# Minibinder variants against a phage family protein

The binder covers a surface of the target, a phage family protein, that centres on a helix and the long loop following it. Nonpolar side chains lie along this surface, with charged and polar ones around them. The binder has 63 residues and faces the target with two helices.

Target sequence: MTDQSIEQEIQAKGKTAARVTPADIEAAIAAEHYFTADEGVVGKFANRLAAEGLGTYPGDLPKRNQQLSLLTFCVLVLRNGFTVTGESACASPENFDAEIGRKIARQNAVNKIWPLMGYELRSKLAAQDDREEHHG

Starting binder sequence: SEEEKRKEEAKNYLEFLSTLKSLIENYIENSVRNGDVDIKYISKLEKVYGKLTEGYIEKYILS

Backbone model:
């Protein structure tokens, strides 16, 4: 059962008063970023060295754990600047698939957007009710 | 043994370099695709990669 399947039933029954739709969710997303935890460790180290500069020998590299390559993050940046994250962890290297990991991480991030946009919609409706009372 | 530990350290260093090289290549490719190339930042990342490569050579090849 997917959000799109429920959306189709809502449309078929004509239950379309003001609400958050799957299309609203996707329209709210301005950027998507993906990386494994291992890539985060490597990238943070490299970026710090780029900012600070280095002498001839940079010293010890950060410790890494092979399990970090099995943990995928998705960061979604919403058009209003808010961020949400989602993650996917694979239990064993043999089952790891980067595309599947990204898809799961994204869905978990999207799941956090729904209640945020529902609250935003409720706030807009409350403001409209206040304005209509003063005009009416 | 110490020799086995040193060989494992060298291998881990090379794997770190490989991951960093891939991250830099992906960053450049995405920057070109998006038309948003920050040449100064890319130059800094390549310099970091070069210095880490020098460190590998000095620590595990020349010593």
């Amino acid at each position: 059962m997917t959000d799109q399947s429920i959306e189709q039933e809502i449309q078929a029954k004509g239950k379309t008063a003001a609400r958050v739709t799957p299309a609203d969710i996707e329209a709210a997303i301005a950027a998507e970023h993906y990386f494994t935890a291992d890539e985060g460790v490597v990238g943070k180290f490299a970026n710090r060295l780029a900012a600070e500069g280095l002498g001839t020998y940079p010293g010890d590299l950060p410790k890494r754990n092979q399990q970090l390559s099995l943990l995928t993050f998705c960061v979604l940046v919403l058009r209003n600047g808010f961020t949400v994250t989602g993650e996917s962890a694979c239990a064993s290297p043999e089952n790891f698939d980067a595309e599947i990991g990204r898809k799961i991480a994204r869905q978990n991030a999207v799941n956090k957007i729904w209640p945020l946009m529902g609250y935003e919609l409720r706030s807009k409706l409350a403001a409209q009710d206040d304005r209509e009372e003063h005009h009416g | 043994s110490e020799e086995e530990k040193r060989k494992e350290e060298a291998k881990n260093y090379l794997e770190f370099l490989s991951t960093l090289k891939s991250l830099i290549e992906n960053y450049i490719e995405n920057s070109v695709r998006n038309g948003d190339v920050d040449i100064k930042y890319i130059s800094k990342l390549e310099k970091v990669y070069g210095k880490l490569t020098e460190g590998y050579i000095e620590k595990y090849i020349l010593s």

All structures and outcomes here come from computation, not from experiment. In each round, a script mutates the running best, and the variant is compared with that design.

## Round 1: F16->L

F16, on binder helix 1, nestles among target V42, F45, L61, P62 and R64. The calculation disfavors leucine here, and the starting design remains the running best. The variant has no reliably predicted placement on the target. Leucine is also nonpolar, but probably fills less of the space between the target's helix and loop than a flat ring does.

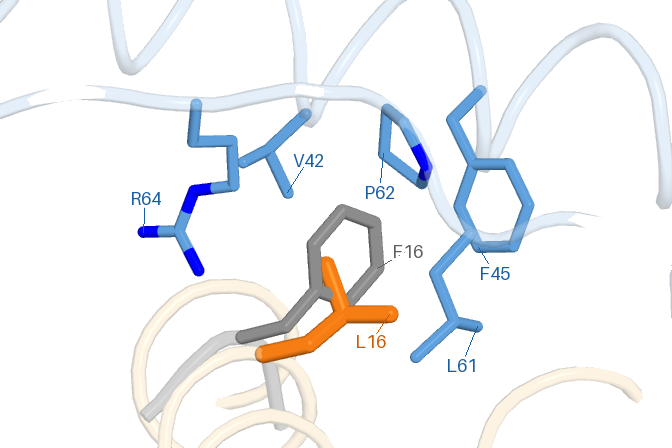
F16->L, with the old side chain in gray, the new one in orange, and target V42, F45, L61, P62 and R64 in blue. Only one of the repeated predictions is pictured each time, with dashes for its possible hydrogen bonds; the description keeps to bonds found in a majority of the models.

## Round 2: F16->W

Binder F16, in the same pocket between helix and loop, becomes tryptophan. The calculation rates the two about equally, so phenylalanine stays. W16 keeps the same neighbours and hydrogen-bonds to the backbone of target P62. Binder N12 gains a hydrogen bond to the backbone of target L61, while binder L20 loses touch with target A46. The pocket seems to accept a larger ring, with no net gain.

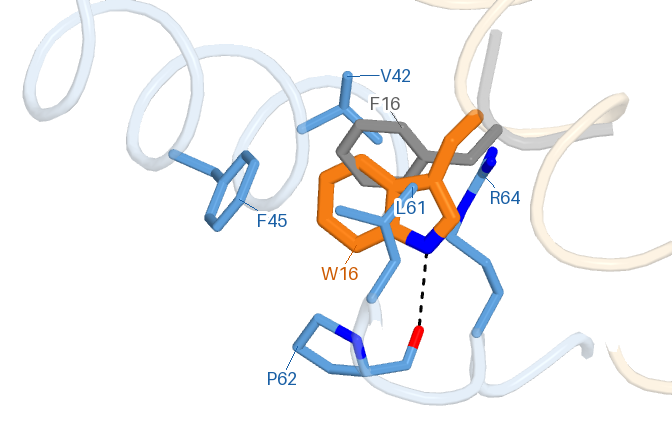
F16->W beside target V42, F45, L61, P62 and R64.

## Round 3: V48->F + G55->M

On binder helix 2, V48 rests against target A46, L49 and A50, and G55 grazes target Y57. The pair is disfavored and dropped. No dependable model of the complex emerges. Phenylalanine may be too bulky so close to the target helix, though its effect cannot be separated from the methionine's.

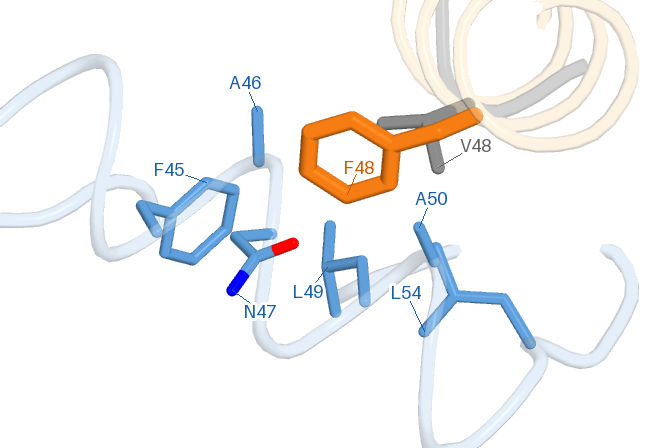
V48->F, overlaid on the earlier design's pose, with target F45, A46, N47, L49, A50 and L54.

## Round 4: F16->V + L23->A

Binder F16 occupies the pocket by target F45 and L61, while binder L23 lies against target E39 and V42. The calculation disfavors this variant, leaving the running best unchanged. Its position on the target is uncertain. Both mutations shrink nonpolar side chains, which plausibly leaves helix 1 too little surface to bury.

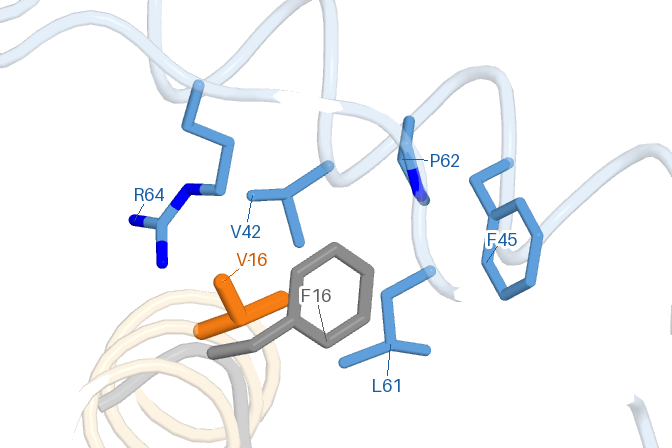
F16->V, overlaid on the earlier design's pose, with target V42, F45, L61, P62 and R64.

## Round 5: F16->I

Isoleucine replaces the binder ring that contacts target V42, F45, L61, P62 and R64. This mutation is disfavored, and F16 is retained. The prediction settles on no clear arrangement. Together with the leucine and tryptophan results, this suggests that the pocket needs an aromatic shape as well as nonpolar character.

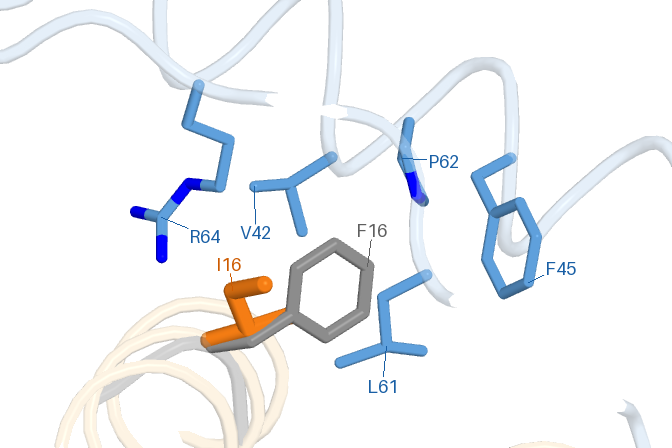
F16->I, overlaid on the earlier design's pose, among target V42, F45, L61, P62 and R64.

## Round 6: Y13->T

Y13, a turn before F16 on binder helix 1, leans on target L61. Threonine is favored by the calculation and enters the running best. T13 touches target P58 as well as L61. Binder N12 gains a hydrogen bond to the backbone of target P62, and binder T19 now meets and hydrogen-bonds to target D38. The smaller side chain may let the helix settle more closely against the loop.

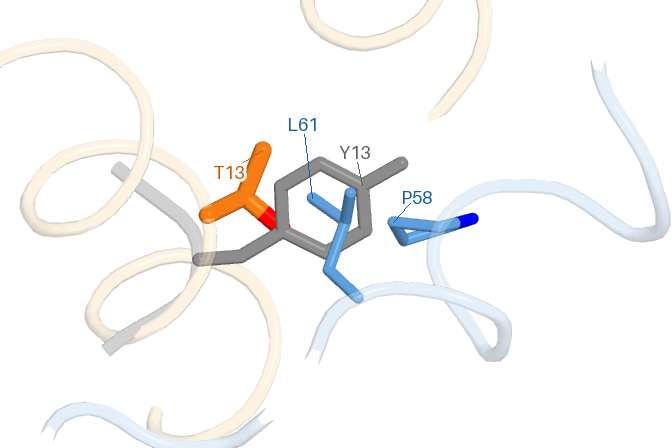
Y13->T next to target P58 and L61.

## Round 7: F16->Y + L23->V

In the running best, binder F16 contacts target V42, F45, L61 and P62, and binder L23 contacts target E39. The calculation shows no real preference, and neither mutation is kept. Y16 has the same partners as F16, while V23 touches target E39 and G43. This fits the idea that position 16 accepts different aromatic rings.

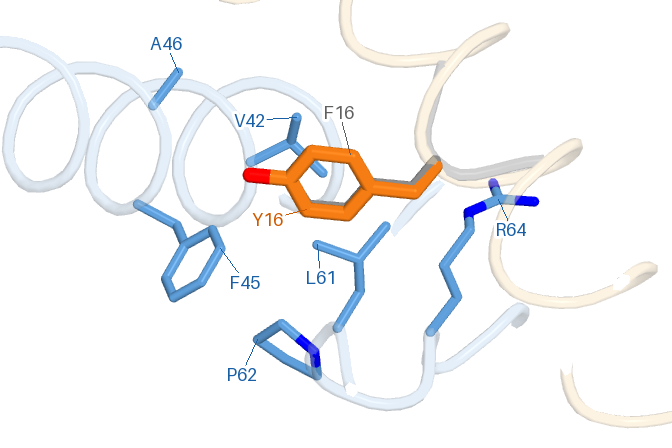
F16->Y with target V42, F45, A46, L61, P62 and R64.

## Round 8: N12->L

N12 on binder helix 1 hydrogen-bonds to the target backbone at P62 and R64. Leucine is strongly disfavored and discarded. The variant cannot be placed on the target with confidence. A leucine side chain makes no hydrogen bonds, so it would probably cover polar groups of the loop without giving them a partner.

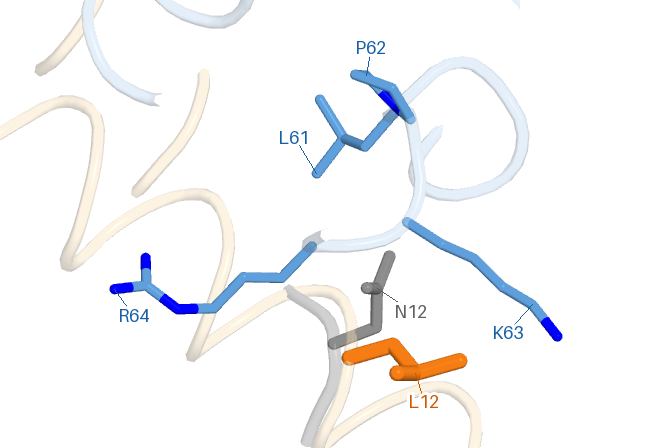
N12->L, overlaid on the earlier design's pose, with target L61, P62, K63 and R64.

## Round 9: E9->I + G55->F

Binder E9, on helix 1, only brushes target G59, as binder G55 does target Y57. The calculation disfavors the combination by a wide margin, and the running best stands. There is no trustworthy pose to inspect. Lost charge or added bulk near the loop could be responsible, but the faint original contacts do not explain so large a drop.

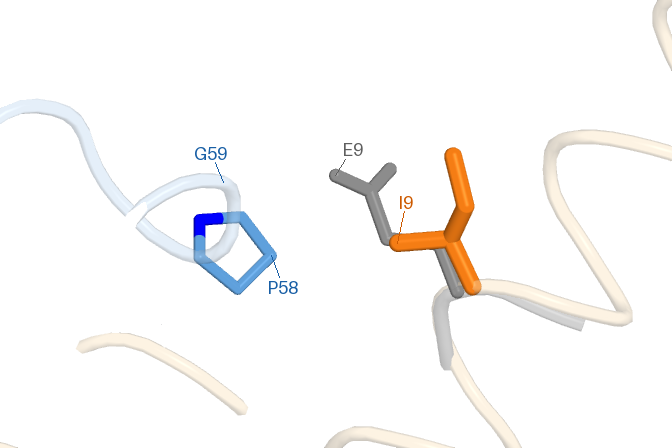
E9->I, overlaid on the earlier design's pose, near target P58 and G59.

## Round 10: K51->M

K51 on binder helix 2 lies against target L54. Methionine is heavily disfavored, so lysine stays. The predicted complex is too uncertain to read contacts from. Methionine should be able to pack against a leucine, so the loss of lysine's charge may matter, although no charged partner is evident.

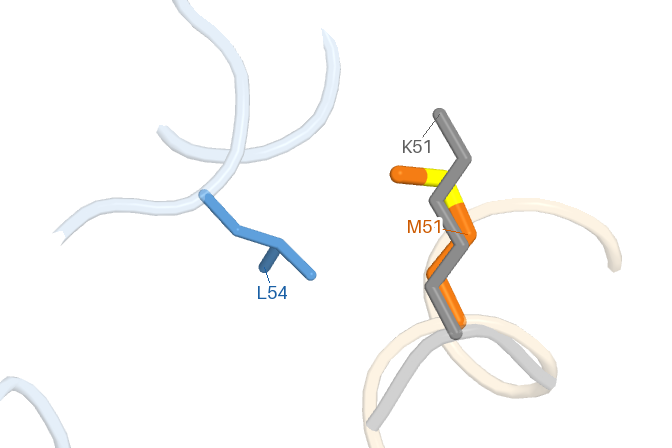
K51->M, overlaid on the earlier design's pose, beside target L54.

## Round 11: K59->W

Near the end of binder helix 2, K59 makes glancing contact with target Y57. The calculation strongly disfavors tryptophan, which is not carried forward. No well-defined complex is predicted. A large rigid ring might crowd the target loop where a flexible lysine can turn toward water.

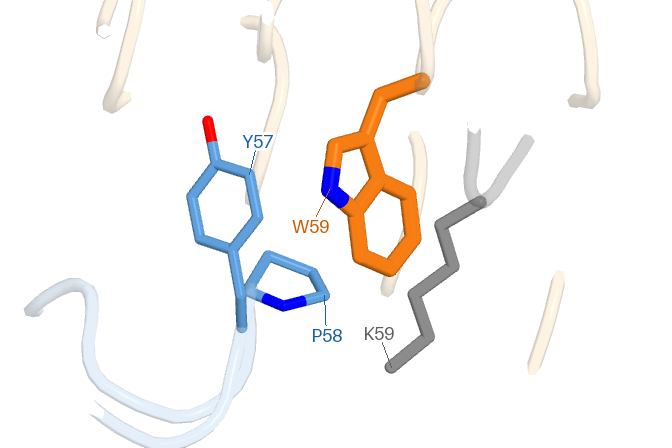
K59->W, overlaid on the earlier design's pose, with target Y57 and P58.

## Round 12: Y27->T

Y27 on binder helix 1 has no consistent contact with the target. The mutation is favored, and the variant becomes the running best. T27 has no lasting contact either, but other residues shift. Binder R33 now rests on target Y34, near the like charge of target R102, and binder N34 meets target E32. Binder Y41 loses its packing and hydrogen bond with target N47. The effect seems indirect: removing the ring may let the end of helix 1 approach the target's strand.

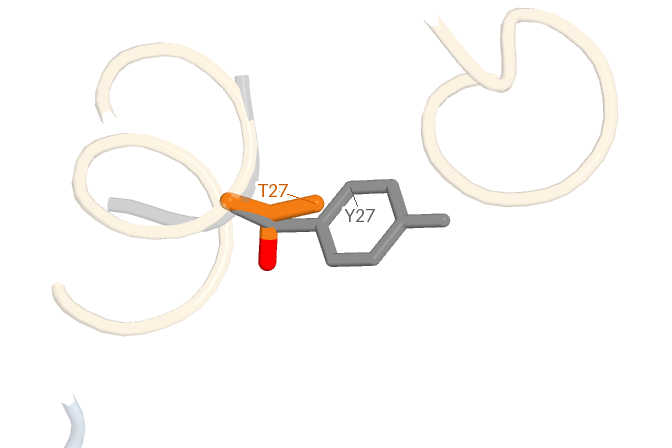
Y27->T, with no target residue near enough to be drawn.

## Round 13: N26->T

Binder N26, next door on helix 1, hydrogen-bonds to target E39. The calculation favors threonine, and it is carried forward. T26 keeps that hydrogen bond and also packs against target F35 and E39. Threonine likely suits this mixed site because it offers a hydroxyl to the carboxylate and a methyl group to the aromatic ring.

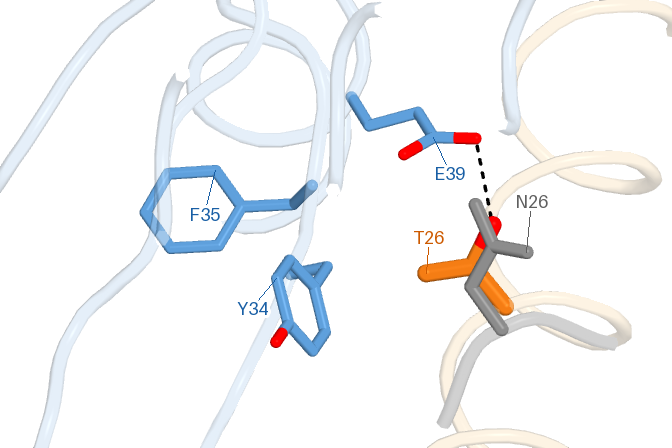
N26->T with target Y34, F35 and E39.

## Round 14: N12->D

At this stage, binder N12 hydrogen-bonds to the backbone of target L61, P62 and R64. Aspartate comes out about level, so asparagine remains. D12 trades those bonds for a salt bridge with target K63, and a backbone hydrogen bond appears between binder E15 and target R64. Set beside the leucine result, this suggests that the site needs a polar partner but can use more than one kind.

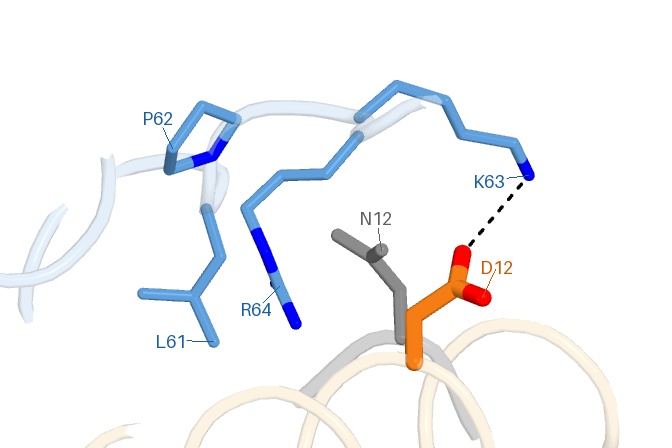
N12->D alongside target L61, P62, K63 and R64.

## Round 15: K59->W

In the running best, which now carries T26 and T27, binder K59 lightly touches target P58. Tryptophan is again disfavored by a large margin and set aside. As in round 11, the variant has no reliable placement. The cost thus seems independent of those helix 1 mutations, though such slight contact does not account for it.

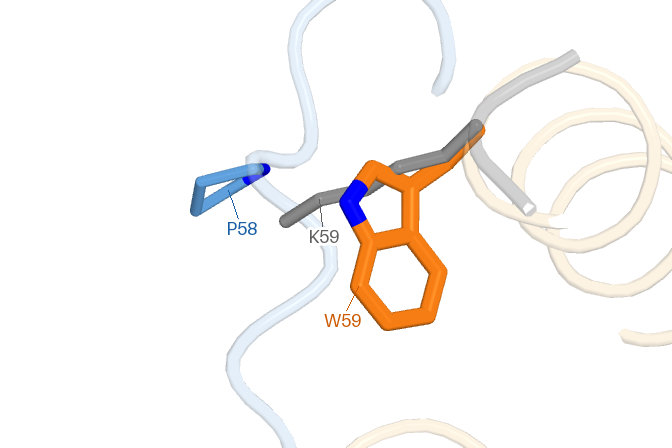
K59->W, overlaid on the earlier design's pose, near target P58.

## Round 16: K40->E + G55->I

Neither K40 nor G55, both on binder helix 2, is in steady contact with the target in the running best. Together the mutations are favored by the calculation, and both are kept. E40 still lacks a stable partner, whereas I55 packs against target L54, T56 and Y57. Binder N12 loses its hydrogen bond to the backbone of target R64, and binder L52 parts from target L49.

Isoleucine plausibly fills a gap beside the loop and supports the helix better than glycine, but the charge reversal at position 40 may also contribute. Methionine and phenylalanine at position 55 came with other mutations, so rounds 3 and 9 do not show whether isoleucine's shape is special.

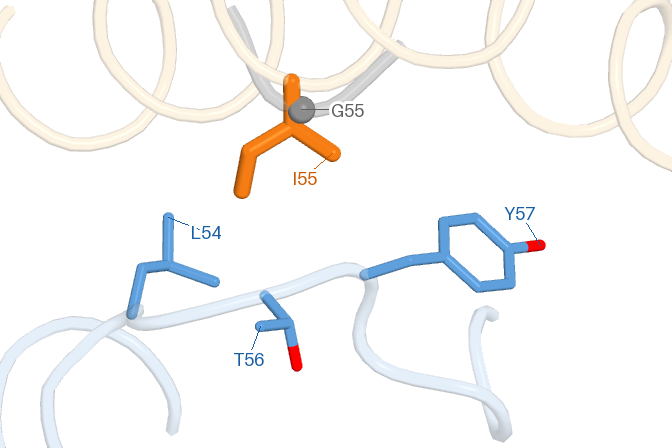
G55->I with target L54, T56 and Y57.

## Round 17: F16->N + S22->A

On binder helix 1, F16 sits among target V42, F45, L61 and P62, and S22 hydrogen-bonds to target E39. The calculation disfavors the pair, and the running best holds. N16 touches target L61 and hydrogen-bonds to the backbone of P62, but no longer reaches V42 or F45. A22 only skims target E39. New hydrogen bonds join binder N12 to the target backbone at P62 and R64, and binder T19 to target D38. These apparently cannot offset the combined loss of the ring and the serine hydroxyl.

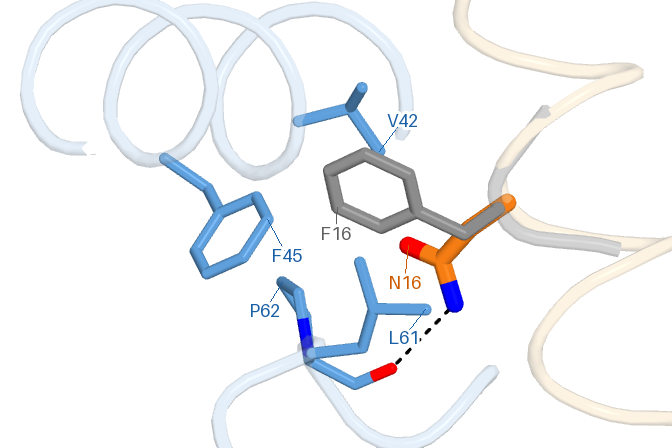
F16->N with target V42, F45, L61 and P62.

## Round 18: R33->P

R33, toward the end of binder helix 1, lies on target Y34 and close to the positively charged target R102. Proline is disfavored, so arginine is retained. P33 contacts target E32 instead, and binder N34 loses its packing there. Any relief of charge repulsion is probably outweighed by the lost Y34 contact and by proline's tendency to distort a helix.

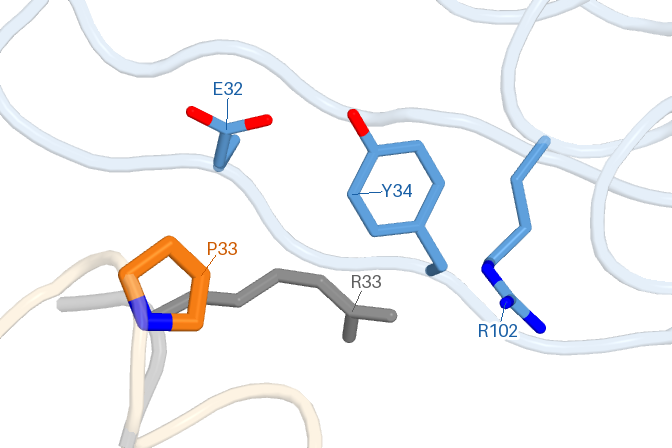
R33->P with target E32, Y34 and R102.

## The overall best design

The best design is the one from round 16, carrying Y13->T + N26->T + Y27->T + K40->E + G55->I. The calculation strongly favors it over the start, and its interface is predicted with confidence.

Final binder sequence: SEEEKRKEEAKNTLEFLSTLKSLIETTIENSVRNGDVDIEYISKLEKVYGKLTEIYIEKYILS

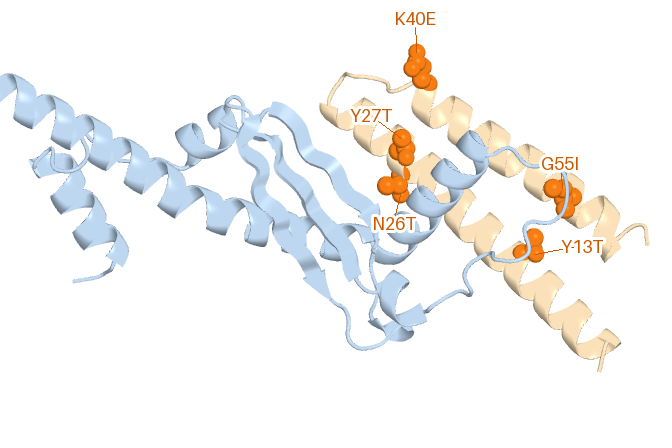
The whole final complex, with the target in pale blue, the binder in pale orange, and side chains that differ from the start as orange spheres.

## What this target wants from a binder

On helix 1, the predictions favor an aromatic ring at binder position 16, set among target V42, F45, L61 and P62. Beside it, they favor a polar residue at 12, asparagine or aspartate, to engage the target loop. Threonine is preferred to tyrosine at 13 and 27, and to asparagine at 26, where it both packs and hydrogen-bonds. In the final model, binder T19, S22, L23 and T26 gather around target E39, while binder N30, R33 and N34 meet the target strand from A31 to Y34.

On helix 2, the best-ranked design places a compact V48 against target A46, L49 and A50. Binder K51, L52, I55 and K59 line the target loop from L54 to P58, with I55 favored in combination with E40.

The predictions argue against aliphatic residues at binder position 16, leucine at 12, proline at 33, methionine at 51 and tryptophan at 59. Added nonpolar bulk is no general route to better predicted binding here: what the calculation seems to favor is a close fit, with polar side chains kept where the target offers them partners.